The target is the E3 ubiquitin-protein ligase DZIP3 from Pectinidae, possibly a single domain of it.

Target sequence: MASKYLPSRETTYFARLSKLVVDVFCDILREVLKAKVPPPGLTAILQSQRVQLSNNLENRQRHVLYPAGGVFVGTLKDLDFTLLYRLVRHIQGINIPPHQNGWGKTPDTADRSLSANIDRLRIQRNEAYGHLPTASLSDSDFHSRWSLIRQSVLEIERDALTGDTYVTAVYGLLTVSMDPEAQKKYIEKLEKQHKVDLEVRGQCFTKCLTIIDLVCEYLSKS

Starting minibinder: MSEEEQLLSILREFVKNPDYKLKIEEEEDDVVFRLSSDDEVREVRIPDDDVETIVLRVLERVKAAN

Modelled complex:
């Protein structure tokens, strides 16, 4: 069903969720990074931790941070969600301890730590990707997801940031009106983020297979 | 036992014993290394973000042993 070109309540709900994921989630991670690694220190930390950070990044991400083997010359706005998430997770000394189940896993409902709420945002982004084929959400799905996102954003903002900028943005998106062109724009931006995420995961997996083949070759020569 | 040690153990058994099959699959958030025979299944689950680092450590360990 190709309803994403015809506006409805359900496609408007999905467009609101898409805007929230594309705009607000990235901005929150950028602000958390800025709060934990103030701008005068970011370039120095990226340089001093280059080896271990590079080991946790794929080639495209390394090229963004270390163009031509050099120094990061961009801004945090140049970084997509996946790269921001990996930086928040992997920068040594950032003082964001892993939640009880560990980074990348579904947090226990009772775990309200900063890392747990960051992983809840990642999970909500991934679940939004699952709705791209229909580009729609039911009323109950939208409000359920909105409620979960609001709580995670509130807690991140309370724990790591100042003010209420992002929780206010989440409330504003609850009822935002979007013409068909705006809806299409945000859904397409979400599709682009999904494609990038799939490429990164596929490249990591292919490299893993190559390394495993080599390990097995060494073990055979014993 | 760490994920690194578990993975190395599975790979040693795979290479040593032809009755075992190794299956490597990417799942939603993990890479799963599954060693199986008629009698048993052994599994190591490694988060996507950790797998490259862990397999490289295993590679360096086996290179150093040679």
């Amino acid at each position: 069903m190709a309803s994403k070109y015809l506006p409805s309540r359900e496609t408007t709900y999905f467009a609101r969720l898409s805007k929230l994921v594309v705009d607000v989630f990235c901005d929150i991670l950028r602000e958390v990074l800025k709060a934990k690694v103030p701008p005068p220190g970011l370039t120095a930390i990226l340089q001093s931790q280059r080896v271990q950070l590079s080991n946790n990044l794929e080639n495209r991400q390394r090229h963004v941070l270390y163009p031509a083997g050099g120094v990061f010359v961009g801004t945090l706005k140049d970084l997509d969600f996946t790269l921001l998430y990996r930086l928040v997770r992997h920068i040594q000394g950032i003082n964001i301890p892993p939640h009880q189940n560990g980074w990348g896993k579904t947090p226990d409902t009772a775990d309200r730590s900063l890392s747990a709420n960051i992983d809840r945002l990642r999970i909500q982004r991934n679940e939004a990707y699952g709705h791209l084929p229909t580009a729609s959400l039911s009323d109950s799905d939208f409000h359920s997801r909105w409620s979960l996102i609001r709580q995670s954003v509130l807690e991140i903002e309370r724990d790591a940031l100042t003010g209420d900028t992002y929780v206010t943005a989440v409330y504003g998106l609850l009822t935002v009106s979007m013409d068909p062109e705006a809806q299409k724009k945000y859904i397409e931006k979400l599709e682009k983020q999904h494609k990038v995420d799939l490429e990164v995961r596929g490249q990591c997996f292919t490299k893993c297979l190559t390394i495993i083949d080599l390990v097995c070759e060494y073990l055979s020569k014993s | 036992m760490s994920e690194e040690e578990q993975l190395l153990s599975i790979l040693r058994e795979f290479v040593k014993n032809p009755d075992y099959k190794l299956k490597i699959e990417e799942e939603e958030d993990d890479v799963v290394f599954r060693l199986s025979s008629d009698d048993e299944v052994r599994e190591v689950r490694i988060p996507d973000d950790d797998v490259e680092t862990i397999v490289l450590r295993v590679l360096e360990r086996v290179k150093a042993a040679n």

All structures and effects on binding here are computed predictions, not measurements.

If the binder carries Val15 to Tyr, does its predicted binding get stronger?

Prediction: No, it weakens sharply. Val15, in the binder's first helix, rests against target Cys216, Leu219 and Ser220, whereas the mutant cannot be placed reliably on the target. A large aromatic ring probably overfills this spot.

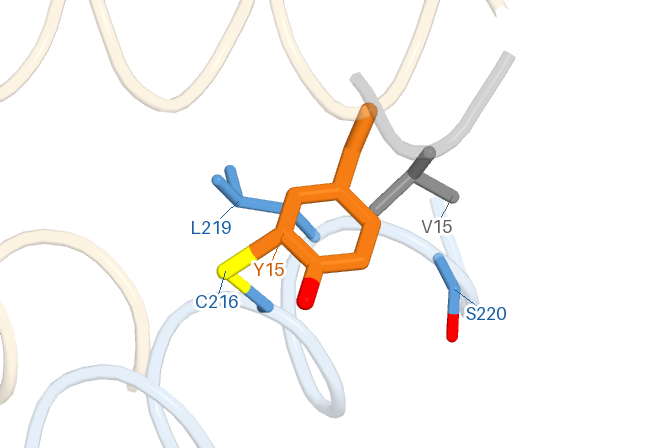
Val15 to Tyr beside target Cys216, Leu219 and Ser220, with the old side chain gray, the new one orange and target residues blue. Here and below, any dashes link polar atoms that lie close in one sampled model; the text goes by what most predictions agree on, which may be fewer bonds.

Would you expect Phe33 to Tyr, Asp49 to Asn and Lys63 to Tyr in the binder to destabilise the complex?

Prediction: Yes, the complex is likely destabilised. On the second strand, Tyr33 keeps the contact with target Ile212 but loses Cys208. In the second helix, Asn49 trades salt bridges with target Arg86 and Arg89 for a hydrogen bond to Arg86, while position 63 still meets target Tyr218. Lost charge pairing or a hydroxyl on a nonpolar surface could be responsible.

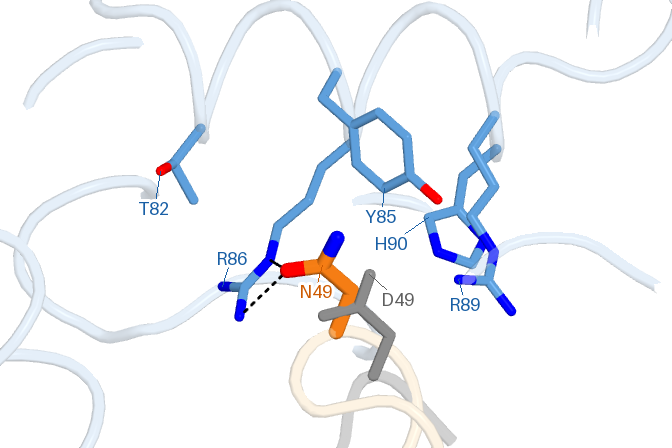
Asp49 to Asn, with target Tyr85, Arg86 and Arg89.

Is the mutant with only Asp49 to Met expected to bind better or worse than the running best, still the starting design?

Prediction: Neither; about the same. The salt bridges to target Arg86 and Arg89 give way to packing against Tyr85 and a backbone hydrogen bond to Arg86. Gains and losses seem to cancel, and the swap is not kept.

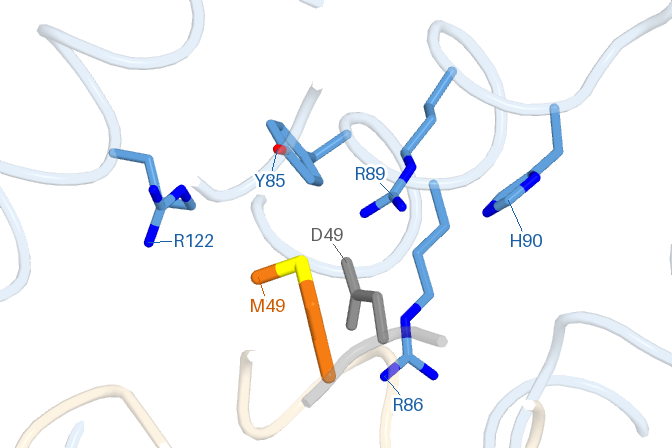
Asp49 to Met, with target Tyr85, Arg86, Arg89 and Arg122.

Are the binder swaps Leu11 to Val, Asp48 to Met and Val55 to Ser together favourable for predicted binding?

Prediction: Yes, favourable, and this mutant becomes the running best. At the start of the second helix, Met48 replaces a salt bridge to target Arg201 with packing along Arg201, Cys204 and Phe205. In the first helix, Val11 keeps target Ile212 and exchanges Val215 for Leu219. Ser55 retains target Ile211 but loses Cys208 and Ile212. The methionine's broader contact may help, though no swap is tested alone.

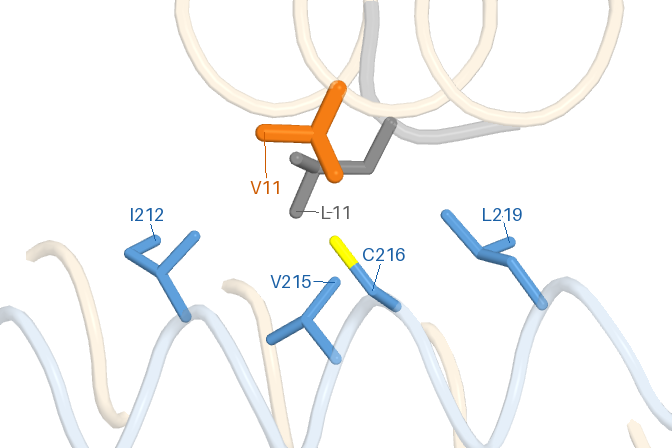
Leu11 to Val, with target Ile212, Val215 and Leu219.

If the binder carries Glu25 to Gln, Glu26 to Arg and Ser55 to Asp, does its modelled binding get stronger?

Prediction: No, it weakens instead. On the first strand, position 25 still only grazes target Phe205, and position 26 still leans on it, but binder Glu28 loses its backbone hydrogen bond to target Arg201. Asp55 reaches target Cys208 and Ile212 as well as Ile211, which may be costly because it puts a charge among nonpolar side chains.

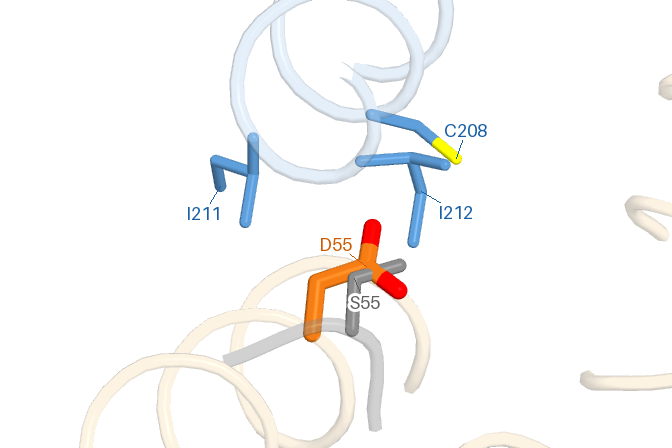
Ser55 to Asp, with target Cys208, Ile211 and Ile212.

Would you expect Val11 to Leu, Arg12 to Ala and Met48 to Ser in the binder to destabilise the complex?

Prediction: Yes, it is likely less stable. Leu11 shifts from target Leu219 back to Val215, and Ala12 hardly reaches Leu219, on which the arginine rests. Ser48 keeps target Arg201 but loses Cys204 and Phe205. Shortening the side chains at 12 and 48 plausibly removes useful packing.

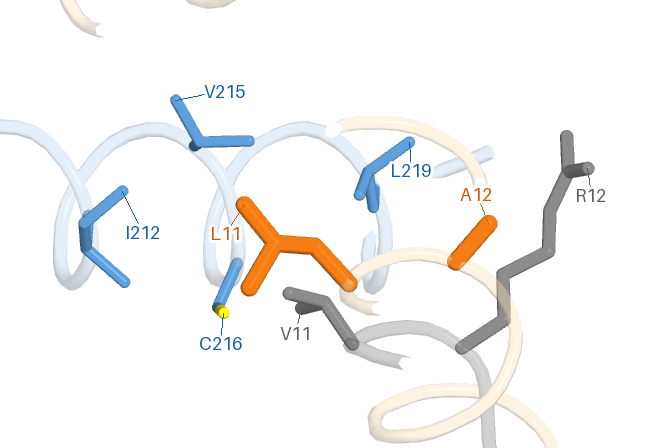
Val11 to Leu and Arg12 to Ala, with target Ile212, Val215 and Leu219.

Is the Pro47 to Glu mutant expected to bind better or worse than the running best?

Prediction: Worse. Pro47, on the binder's third strand, lies against Gly104 and Lys105 in a target loop. Glutamate keeps Gly104 and gains a salt bridge to target Arg89, but loses Lys105. Proline's fit or rigidity appears to be worth more than the new charge pair.

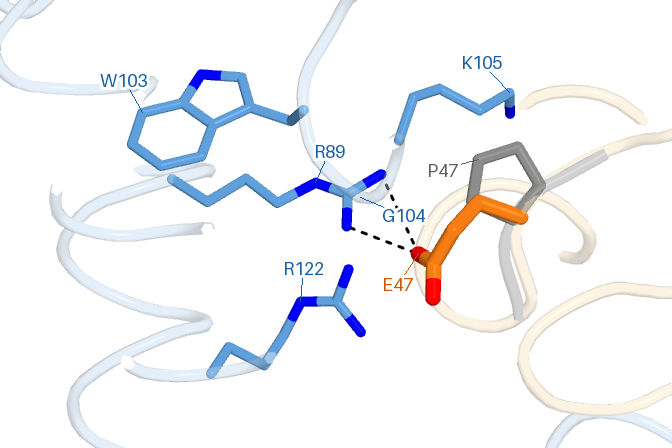
Pro47 to Glu, with target Arg89, Gly104 and Lys105.

In the present running best, is Asp49 to Met a favourable swap for predicted binding?

Prediction: Yes, favourable, and it is carried forward. Met49 again gives up salt bridges to target Arg86 and Arg89 for contact with Tyr85 and a backbone hydrogen bond to Arg86. This time, binder Glu52 also ceases to sit near the like-charged target Glu58. Since the same swap is neutral in the starting design, its value seems to depend on its surroundings, perhaps the neighbouring Met48.

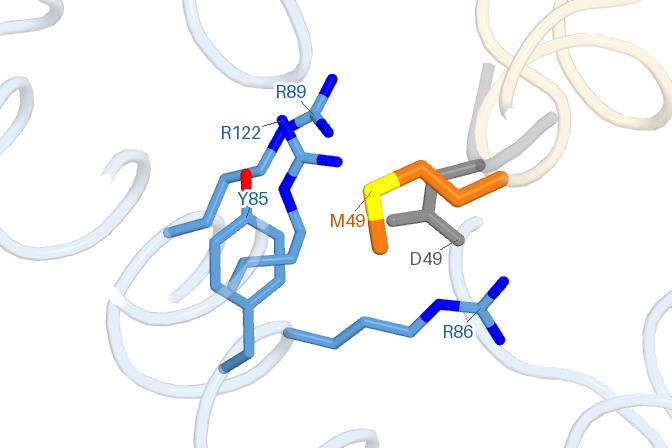
Asp49 to Met, with target Tyr85, Arg86, Arg89 and Arg122.

If the binder carries Asn66 to Gln, does its computed binding get stronger?

Prediction: No, it stays about the same, and Asn66 remains. This terminal residue only brushes target Tyr218 and Ser222. The longer glutamine settles against Tyr218, but a contact at a presumably mobile chain end may add little.

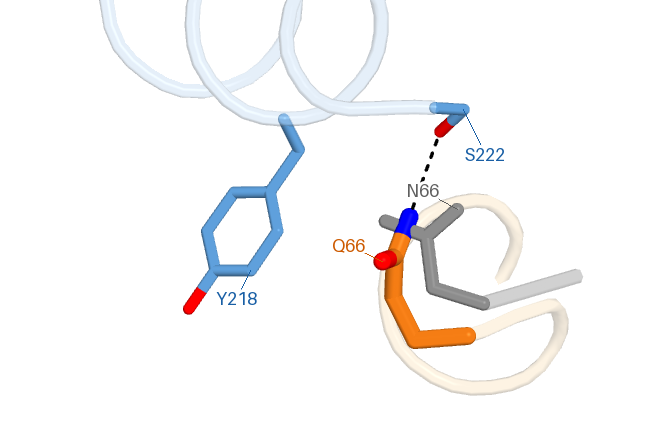
Asn66 to Gln, with target Tyr218 and Ser222.

Would you expect Glu3 to Asp in the binder to destabilise the complex?

Prediction: No, the complex is likely stabilised, and the swap is kept. Either acid, early in the first helix, forms a salt bridge with target Lys105. With aspartate, binder Arg45 also gains a backbone hydrogen bond to that lysine, so the shorter side chain may hold it in a better position.

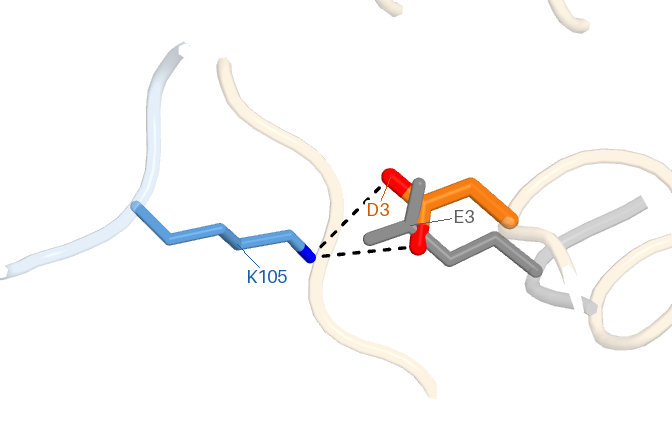
Glu3 to Asp, with target Lys105.

Is the mutant with Glu25 to Arg, Val31 to Trp and Arg57 to Tyr expected to bind better or worse than the running best?

Prediction: Much worse. On the second strand, Trp31 spreads beyond valine's contact with target Phe205 onto Cys208 and Leu209. Arg25 and Tyr57 make no lasting target contact, and the hydrogen bond from binder Arg57 to target Asn56 disappears. That loss, or crowding by tryptophan, could outweigh the added packing.

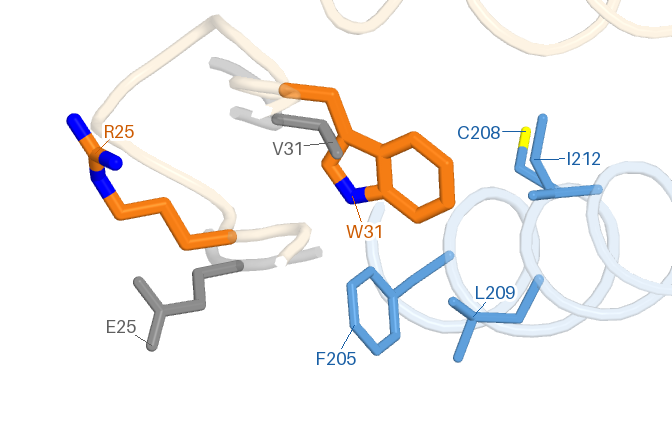
Val31 to Trp and Glu25 to Arg, with target Phe205, Cys208 and Leu209.

Are the binder swaps Leu7 to Asn, Arg45 to Ser and Leu59 to Phe favourable for predicted binding?

Prediction: No, strongly unfavourable, with no dependable bound arrangement to inspect. In the running best, Leu7 touches target Ile212, Arg45 makes a backbone hydrogen bond to target Lys105, and Leu59 nestles among target Ile211, Leu214, Val215 and Tyr218. Polarity at 7 or bulk at 59 could disrupt this nonpolar packing, but the effects cannot be separated.

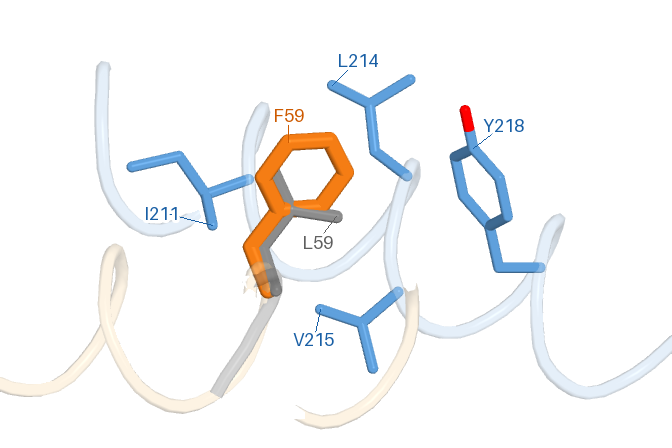
Leu59 to Phe, with the mutant laid onto the earlier design's pose beside target Ile211, Leu214, Val215 and Tyr218.

If the binder carries Glu28 to Gly, does its predicted binding get stronger?

Prediction: Yes, and this mutant becomes the running best. Glu28, in the loop between the first two strands, scarcely meets target Arg201, whereas Gly28 makes a backbone hydrogen bond to it. Binder Glu26 also gains a salt bridge to Arg201, and Met48 regains target Phe205. Glycine's flexibility may let the loop sit more closely.

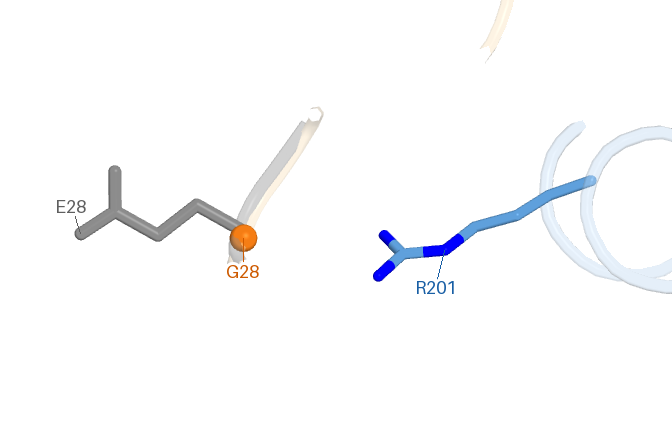
Glu28 to Gly, with target Arg201.

Would you expect Met49 to Asp, Thr53 to Gln and Lys63 to Ile in the binder to destabilise the complex?

Prediction: Yes, it is likely far less stable. Gln53 preserves the hydrogen bond to the backbone of target Asn55, and Ile63 still meets target Tyr218. Asp49 forms a salt bridge to target Arg86, but loses methionine's backbone hydrogen bond there and its packing with Tyr85 and Arg122. Of these second-helix swaps, that one changes the contacts most and is the likeliest cause.

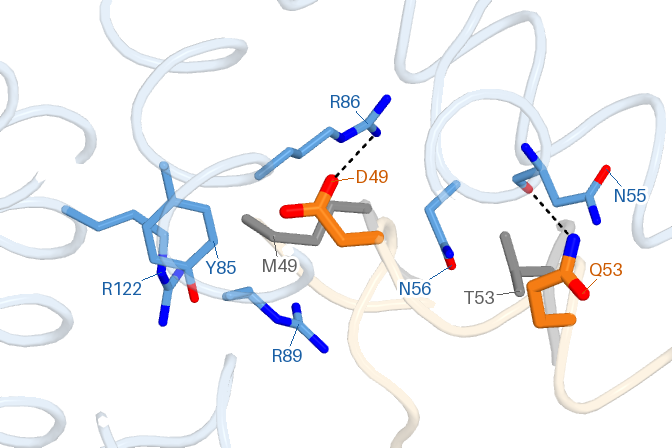
Met49 to Asp and Thr53 to Gln, with target Asn55, Tyr85, Arg86 and Arg122.

Is the mutant with Met49 to Asp alone expected to bind better or worse than the running best?

Prediction: Much worse, so this swap suffices for a large drop. A salt bridge to target Arg86 again replaces the contacts with Tyr85 and Arg122, and binder Met48 loses target Phe205. The adjacent methionines may support each other's packing.

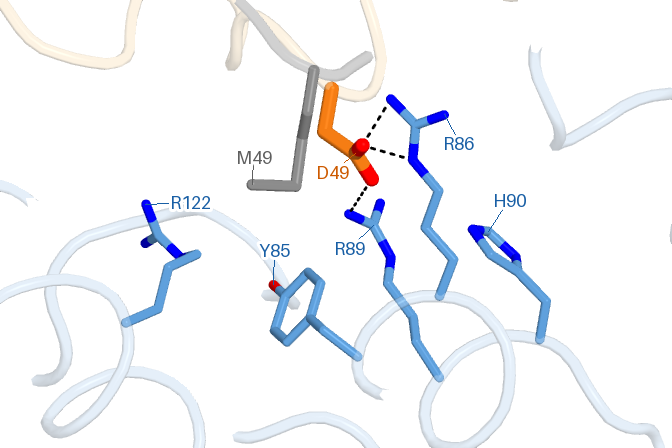
Met49 to Asp, with target Tyr85, Arg86, Arg89 and Arg122.

The best design overall carries Glu3 to Asp, Leu11 to Val, Glu28 to Gly, Asp48 to Met, Asp49 to Met and Val55 to Ser. It is predicted to bind far better than the start, with a confidently modelled interface.

Final sequence: MSDEEQLLSIVREFVKNPDYKLKIEEEGDDVVFRLSSDDEVREVRIPMMDVETISLRVLERVKAAN

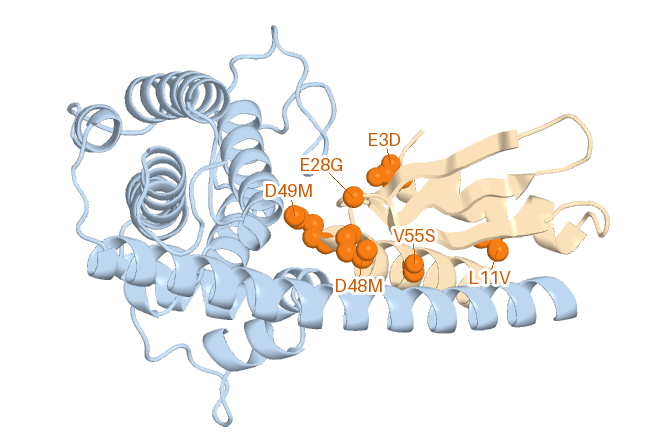
The whole final complex, with the target pale blue, the binder pale orange and side chains that differ from the start as orange spheres.

The predictions favour a binder that covers the target helix from Phe205 to Leu219 with well-fitted nonpolar side chains: here Leu7, Val11, Phe14, Val15, Ile24, Val31, Phe33, Leu56, Val58, Leu59 and Val62. They also favour methionine at binder position 49, at least in designs carrying Met48. Around this core, they prefer a short acid at 3 and proline at 47 beside target Lys105, and glycine at 28 beside target Arg201. Binder Asp50 and Glu52 supply salt bridges to target Arg89 and Lys207, respectively.

Single swaps argue against tyrosine at binder position 15, glutamate at 47 and a return to aspartate at 49, even though both acids form salt bridges. Less certainly, combined swaps warn against larger aromatics at 31 or 59, added polarity at 7 or 33, a charge at 55, and short side chains at 12 or 48.